The pEK499-p136 HEPN domain-containing protein from Faecalibacterium poses a mixed chemical problem. Its site combines strands, whose backbone offers hydrogen bonds, with loops that set greasy side chains beside acidic ones. A binder must cover the nonpolar surface without leaving polar groups unpaired.

The target sequence is: MPNNKSTLEQILCEIQRCLDNELYLAALGLSLTIPDICGKAEYPRAGNTTRYINWYNQFVLIKYKPNGAESPYSADMPYLSGEVIYNLRNAFLHSGNPNITKDKIKNERCKIDKFQLKLGQELLGDTSCVCYGANWIICEREYEVNVRLLCMRLCEAAQEYYLANKEKFDFFDYSIVYEDKKKEV

The starting minibinder, with two helices and a short strand, is: SEEVNKFLKKLHREAKKFAKKSKAKLYKLLREGASDEEFNKVLDKFYEYQDEIGEIFEENGAKRPIINI

Predicted starting complex, target first:
């Protein structure tokens, strides 16, 4: 039987159950709400876009860039920034469309020309590339997201954040009542 | 020229295909519990191929492509 878990912790458990059952698009849909929830906890007076992006960049992006180090080629490389994730969240949750629209990305380093979701159990990282033409002009940036890894990193960040900031979640603690097992009477 | 750019785009597509094949092979090796030596052989071949492609790009006045797997 589940413990008496908070609303956030129950959502995180649900995401893990989706991943365990290879329901990757369902897991992604729930996972993309995490920066909405945690962003409101951290930045309660900021607008939706700002708090989503800022929370993700502060608490999740580090898991994609350990120790903050950049590779010798990272200045031009696409990466899974909060702007990219917010674009995905809007496209996916509002229209079921996994494609992002790069014209809504303000940060030129985050613009992605070809974006794909990879579903599966693989735990190897994302695949990304940058292509150049003559005179070192950037021709194309591509990013392929490992969806399982993204969901896991969002859940890990949310769990860590929640444990350190439980008092900030009063706005989100919904009452969850389990169905009573019916008995013949 | 436009001919050079078309050549480089084709070469980049081939490099991306090789990268995807290399990543799939790395994943298979991890699933099978292969040794670090066998894993690194695949990774070394990937980097060797990327270096060869990079030299061709530089010879044609372009910056080396970067592919992260």

All structures and binding outcomes here are computed predictions, not measurements. Each round mutates the baseline, the best design so far.

We begin with F39A, in the binder's second helix, where Phe39 has no stable contact with the target. How is the variant predicted to fare against the baseline? Better, so it becomes the baseline. Ala39 makes no lasting contact either, and binder Gly61 loses its backbone hydrogen bond to target Asn135. The contacts do not explain the gain.

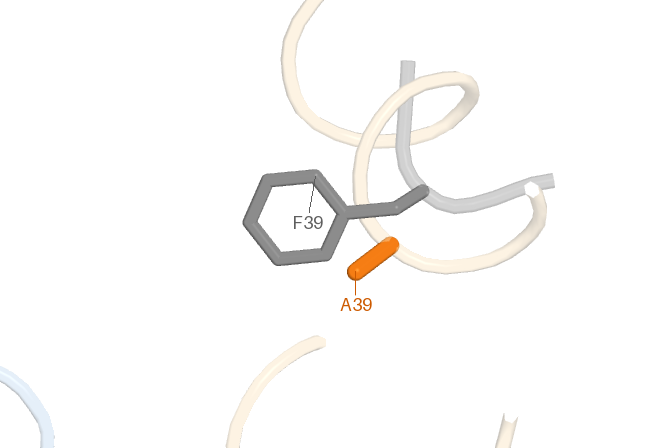
F39A has no target residue near enough to draw; close-ups show old side chains in gray, new ones in orange and target residues in blue. Dashes in these pictures mark polar contacts in a single prediction; some don't hold up in repeat predictions, and the text doesn't count them.

R64L changes a binder loop arginine that only grazes target Tyr132. Is the variant predicted to bind worse than the baseline? Yes, far worse. The model cannot place it confidently on the target. Arginine's charge may suit this loop better than a greasy side chain, but so faint a contact explains little.

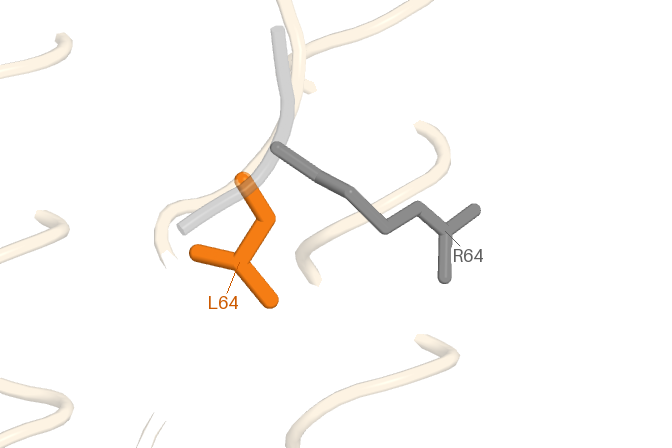
R64L is overlaid on the baseline's pose, with no target residue near enough to draw.

In the same loop, K63V replaces a lysine that forms a salt bridge with target Asp76 and rests against Tyr132. Is predicted binding lower or higher? Much lower. No reliable pose emerges, probably because valine has neither the charge nor the reach to pair with Asp76.

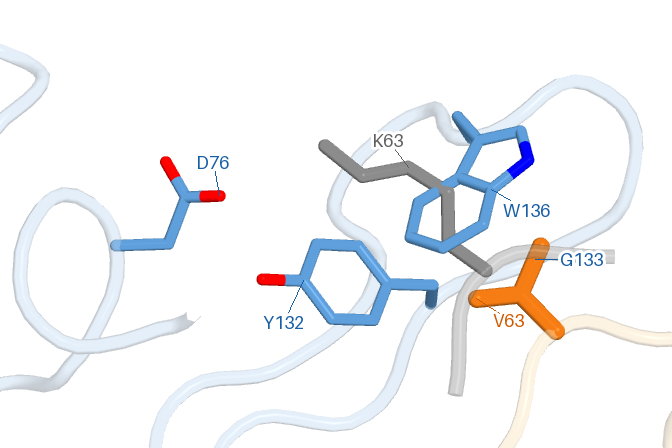
K63V is shown with target Asp76, Tyr132, Gly133 and Trp136.

N5M alters the binder's first helix, where Asn5 brushes target Ala134. True or false: the variant is predicted to bind less well than the baseline. True, by a wide margin. Its placement is uncertain. Asn5 hydrogen-bonds to the Ala134 backbone in the starting design, so its amide may matter more than this light touch suggests.

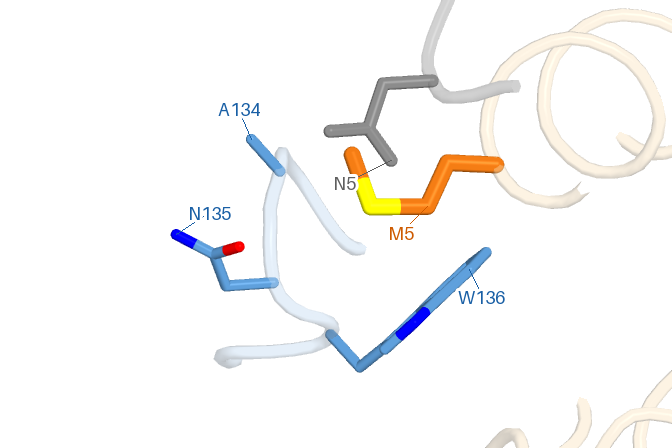
N5M is shown with target Ala134, Asn135 and Trp136.

The next round pairs N5D, again beside target Ala134, with I69V at the binder's tail, where Ile69 skims target Asp126 and Thr127. How does this variant fare in the model? Far worse, with no dependable pose. Aspartate, like methionine, lacks asparagine's side-chain hydrogen-bond donor, but the effect cannot be separated from that of I69V.

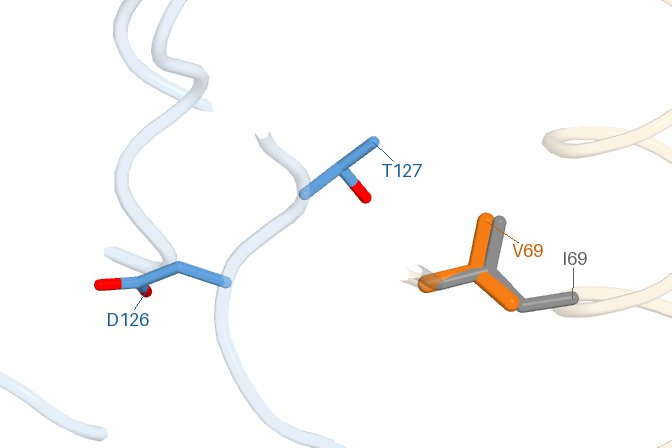
I69V is shown with target Asp126 and Thr127.

G61V adds a side chain to a binder loop glycine that lightly touches target Trp136. Is predicted binding worse than the baseline's? Yes, much worse. The model finds no convincing arrangement. Glycine allows backbone angles that valine resists, and this turn may need them.

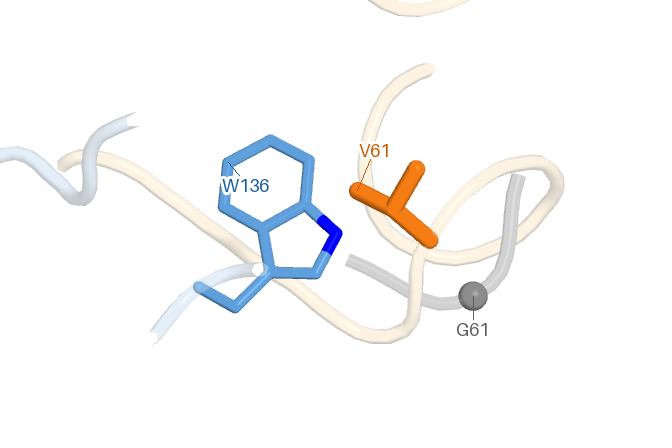
G61V is overlaid on the baseline's pose beside target Trp136.

L8F enlarges a first-helix leucine with no persistent target contact. Is binding expected to be lower or higher? Lower. Phe8 also lacks a lasting contact, although binder His12 now leans on target Tyr132. The contacts leave the decline unexplained.

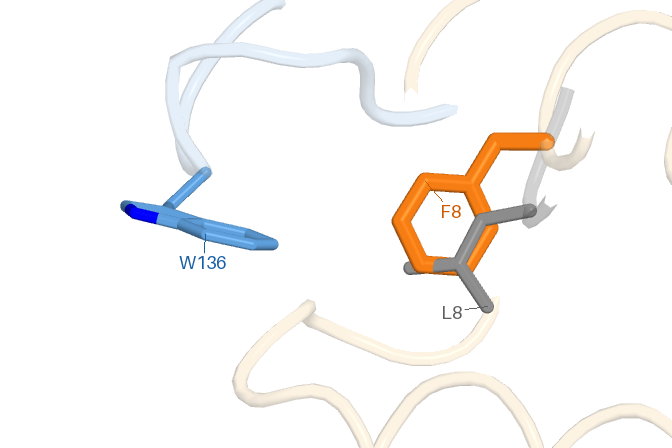
L8F is shown with target Trp136.

K63Y returns to the binder lysine that pairs with target Asp76 and lies against Tyr132. True or false: predicted binding falls below the baseline's. True, far below. No trustworthy pose is found. Small valine and large tyrosine both remove the positive charge, which points to the salt bridge as the likely requirement.

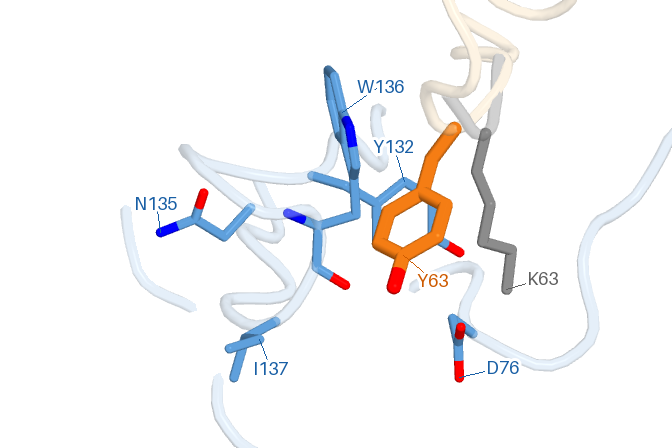
K63Y is overlaid on the baseline's pose near target Asp76, Tyr132 and Trp136.

Y27N changes a first-helix tyrosine that lies against target Glu122. How does its predicted binding compare with the baseline's? It is better, and Y27N is carried forward. Asn27 hydrogen-bonds to target Glu122 and to the backbone of Leu123 and Leu124, while nestling against Glu122 and Leu124. A compact amide, able to donate and accept hydrogen bonds, probably matches this loop better than a bulky ring.

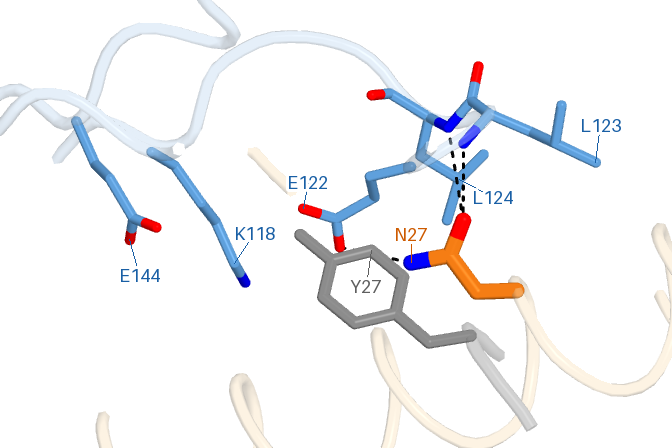
Y27N is shown with target Glu122, Leu123 and Leu124.

S22T, in the binder's first helix, comes with A39F, which restores the original phenylalanine in the second. Neither Ser22 nor Ala39 keeps contact with the target. Is the variant predicted to be worse than the baseline? No, it is better, and both mutations are kept. Thr22 has no stable contact, and Phe39 just grazes target Leu124. Neither can take the credit alone, and the earlier benefit of alanine may depend on the surrounding sequence.

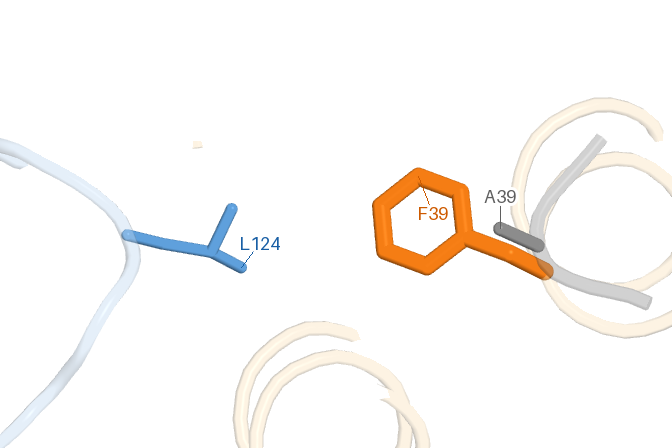
A39F is shown with target Leu124.

L26F replaces a first-helix leucine that sits against target Leu124. Is modelled binding lower or higher? Lower. Phe26 still meets Leu124, and new contacts appear: binder Leu8 with target Gly133, binder Lys16 with target Cys129, and a salt bridge from binder Lys23 to target Glu122. The ring may nudge the helix into a poorer fit despite these additions.

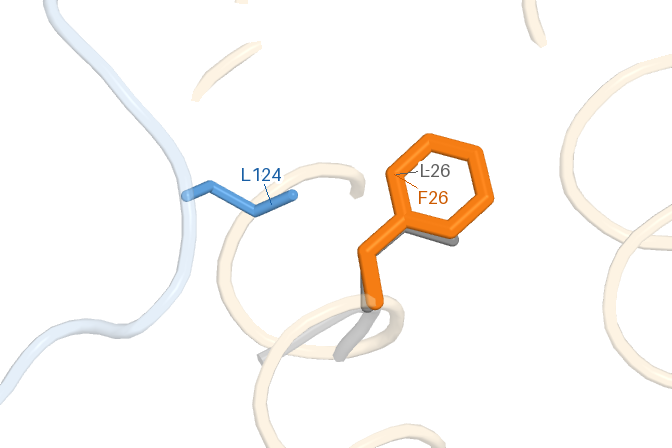
L26F is shown with target Leu124.

K23R and I67M come together. Binder Lys23, in the first helix, rests on target Leu124 and hydrogen-bonds to Thr127 and the backbone of Gly125 and Asp126, while Ile67, in the binder's strand, covers target Cys129. True or false: the variant is expected to bind less well than the baseline. True. Met67 still covers Cys129. Arg23 forms a salt bridge with target Glu122 and bonds to the backbone of Leu124 and Gly125, but gives up the hydrogen bonds to Asp126 and Thr127 and nears the positive Lys118. That trade may be unfavorable, though I67M could also contribute.

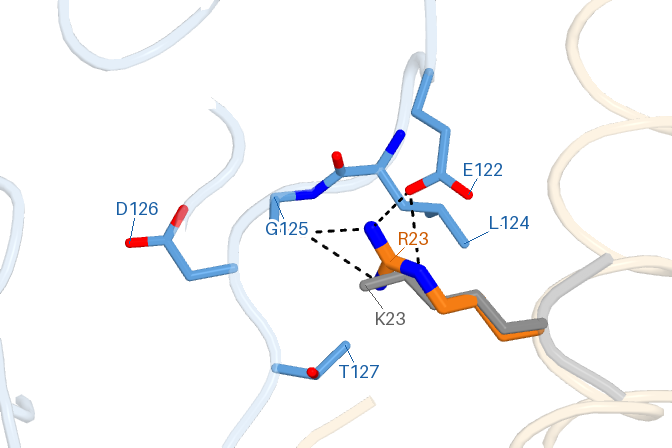
K23R is shown with target Glu122, Leu124, Gly125, Asp126 and Thr127.

K23W alone replaces that same lysine, with its hydrogen bonds to target Gly125, Asp126 and Thr127. How is this variant predicted to fare? Far worse than the baseline. Trp23 presses against target Lys118, Glu122 and Leu124 but makes none of those bonds. Binder Phe39 settles onto Leu124, while binder Lys16, Asn27 and Phe57 lose their packing against target Glu142, Glu122 and Cys131, respectively. Nonpolar bulk seems a poor substitute for lysine's slim, hydrogen-bonding tip.

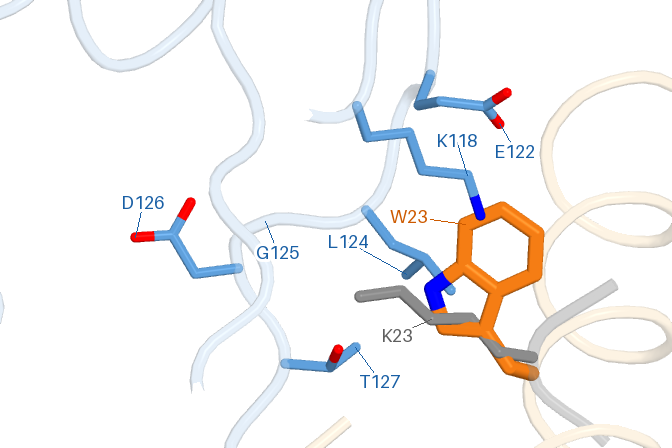
K23W is shown with target Lys118, Glu122, Leu124, Gly125, Asp126 and Thr127.

L8M is combined with P65Y. In this baseline, binder Leu8 brushes target Tyr132, Gly133 and Ala134, and Pro65, just before the binder's strand, skims target Val130, Cys131 and Tyr132. Is predicted binding worse? Yes, far worse. Met8 holds no contact, while Tyr65 lies on target Cys129 and Cys131. Binder Arg31 gains a hydrogen bond to the target's Gln121 backbone, and binder Phe39 packs against target Leu124. However, binder Asn5 loses its bond to target Ala134, and binder His12 and Lys16 no longer pack against target Cys131 and Glu142. The first helix may be displaced, by either mutation or both.

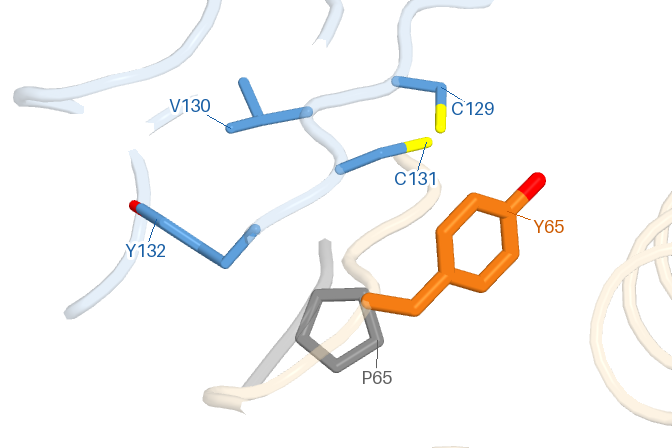
P65Y is shown with target Cys129, Val130, Cys131 and Tyr132.

I66P changes a binder strand residue that packs against target Tyr73, Met77 and Val130 and shares backbone hydrogen bonding with Val130. Is predicted binding lower or higher? Lower. Pro66 keeps these partners, but binder Phe57 leaves target Cys131, and binder Gly61 loses the backbone bond to target Asn135 that it has regained in this baseline. Proline is rigid and lacks a backbone NH, so it may distort the strand and nearby loop.

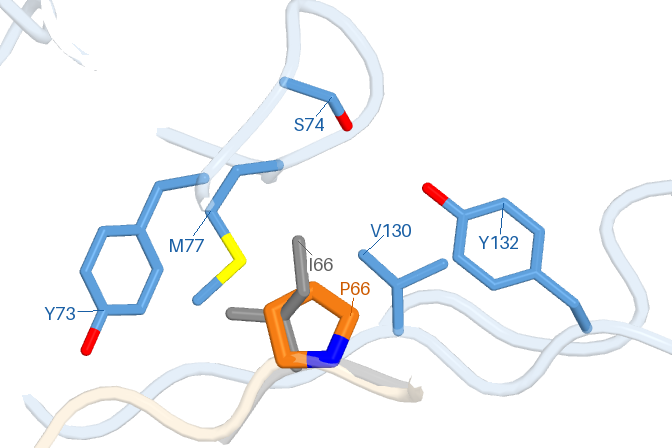
I66P is shown with target Tyr73, Met77 and Val130.

P65I replaces only the binder proline that skims target Val130, Cys131 and Tyr132. True or false: the variant is predicted to bind less well than the baseline. True. Ile65 packs against target Cys129 and Cys131, but binder Phe57 loses its contact with Cys131. Proline may help by shaping the entry to the strand, which would also fit the result with tyrosine.

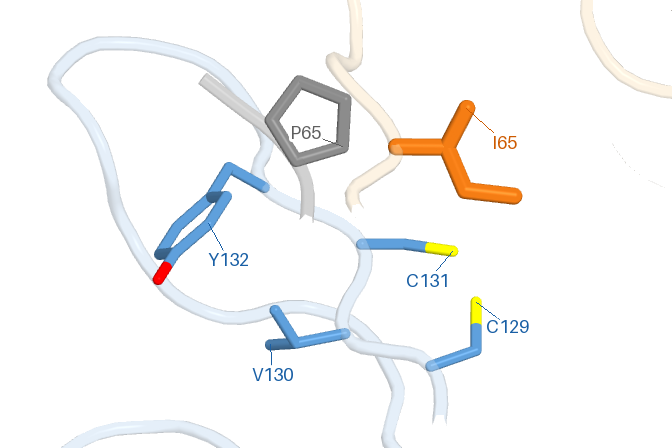
P65I is shown with target Cys129, Val130, Cys131 and Tyr132.

The best design overall carries S22T and Y27N, with Phe39 restored. It is predicted to bind far better than the start, with a confidently modelled interface.

Its sequence is: SEEVNKFLKKLHREAKKFAKKTKAKLNKLLREGASDEEFNKVLDKFYEYQDEIGEIFEENGAKRPIINI

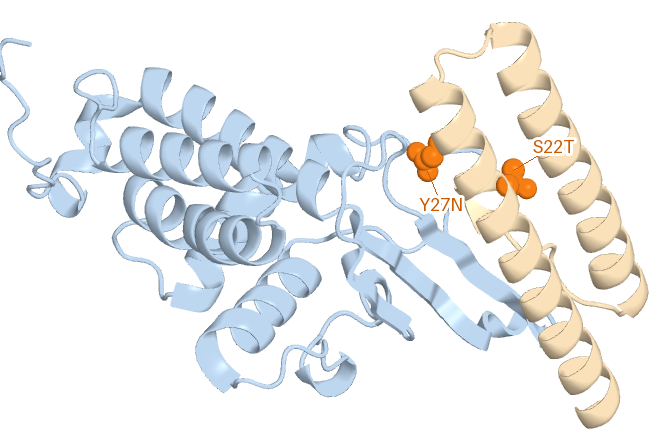
The final complex shows the target in pale blue and the binder in pale orange, with side chains that differ from the start as orange spheres.

The predictions favor a binder that pairs backbones with the target's strand, as binder Ile66 and Asn68 do with target Val130 and Ser128. Nonpolar side chains at binder positions 66 and 67 cover target Tyr73, Met77 and Cys129. The preceding loop does best with Gly61, Arg64, Pro65 and a positive Lys63 facing target Asp76.

Along the first helix, they favor hydrogen-bonding side chains where the target exposes backbone: binder Asn5 at target Ala134, Lys23 at Gly125 and Asp126, and Asn27 at Leu123 and Leu124. Binder Leu26 and Leu30 cover target Leu124, binder His12 and Phe57 meet target Cys131, and binder Lys16 pairs with target Glu142. The changes to avoid are aromatic bulk at binder positions 8, 23, 26 and 27, loss of charge at 63 or 64, proline in the strand, and replacement of the loop's glycine or proline.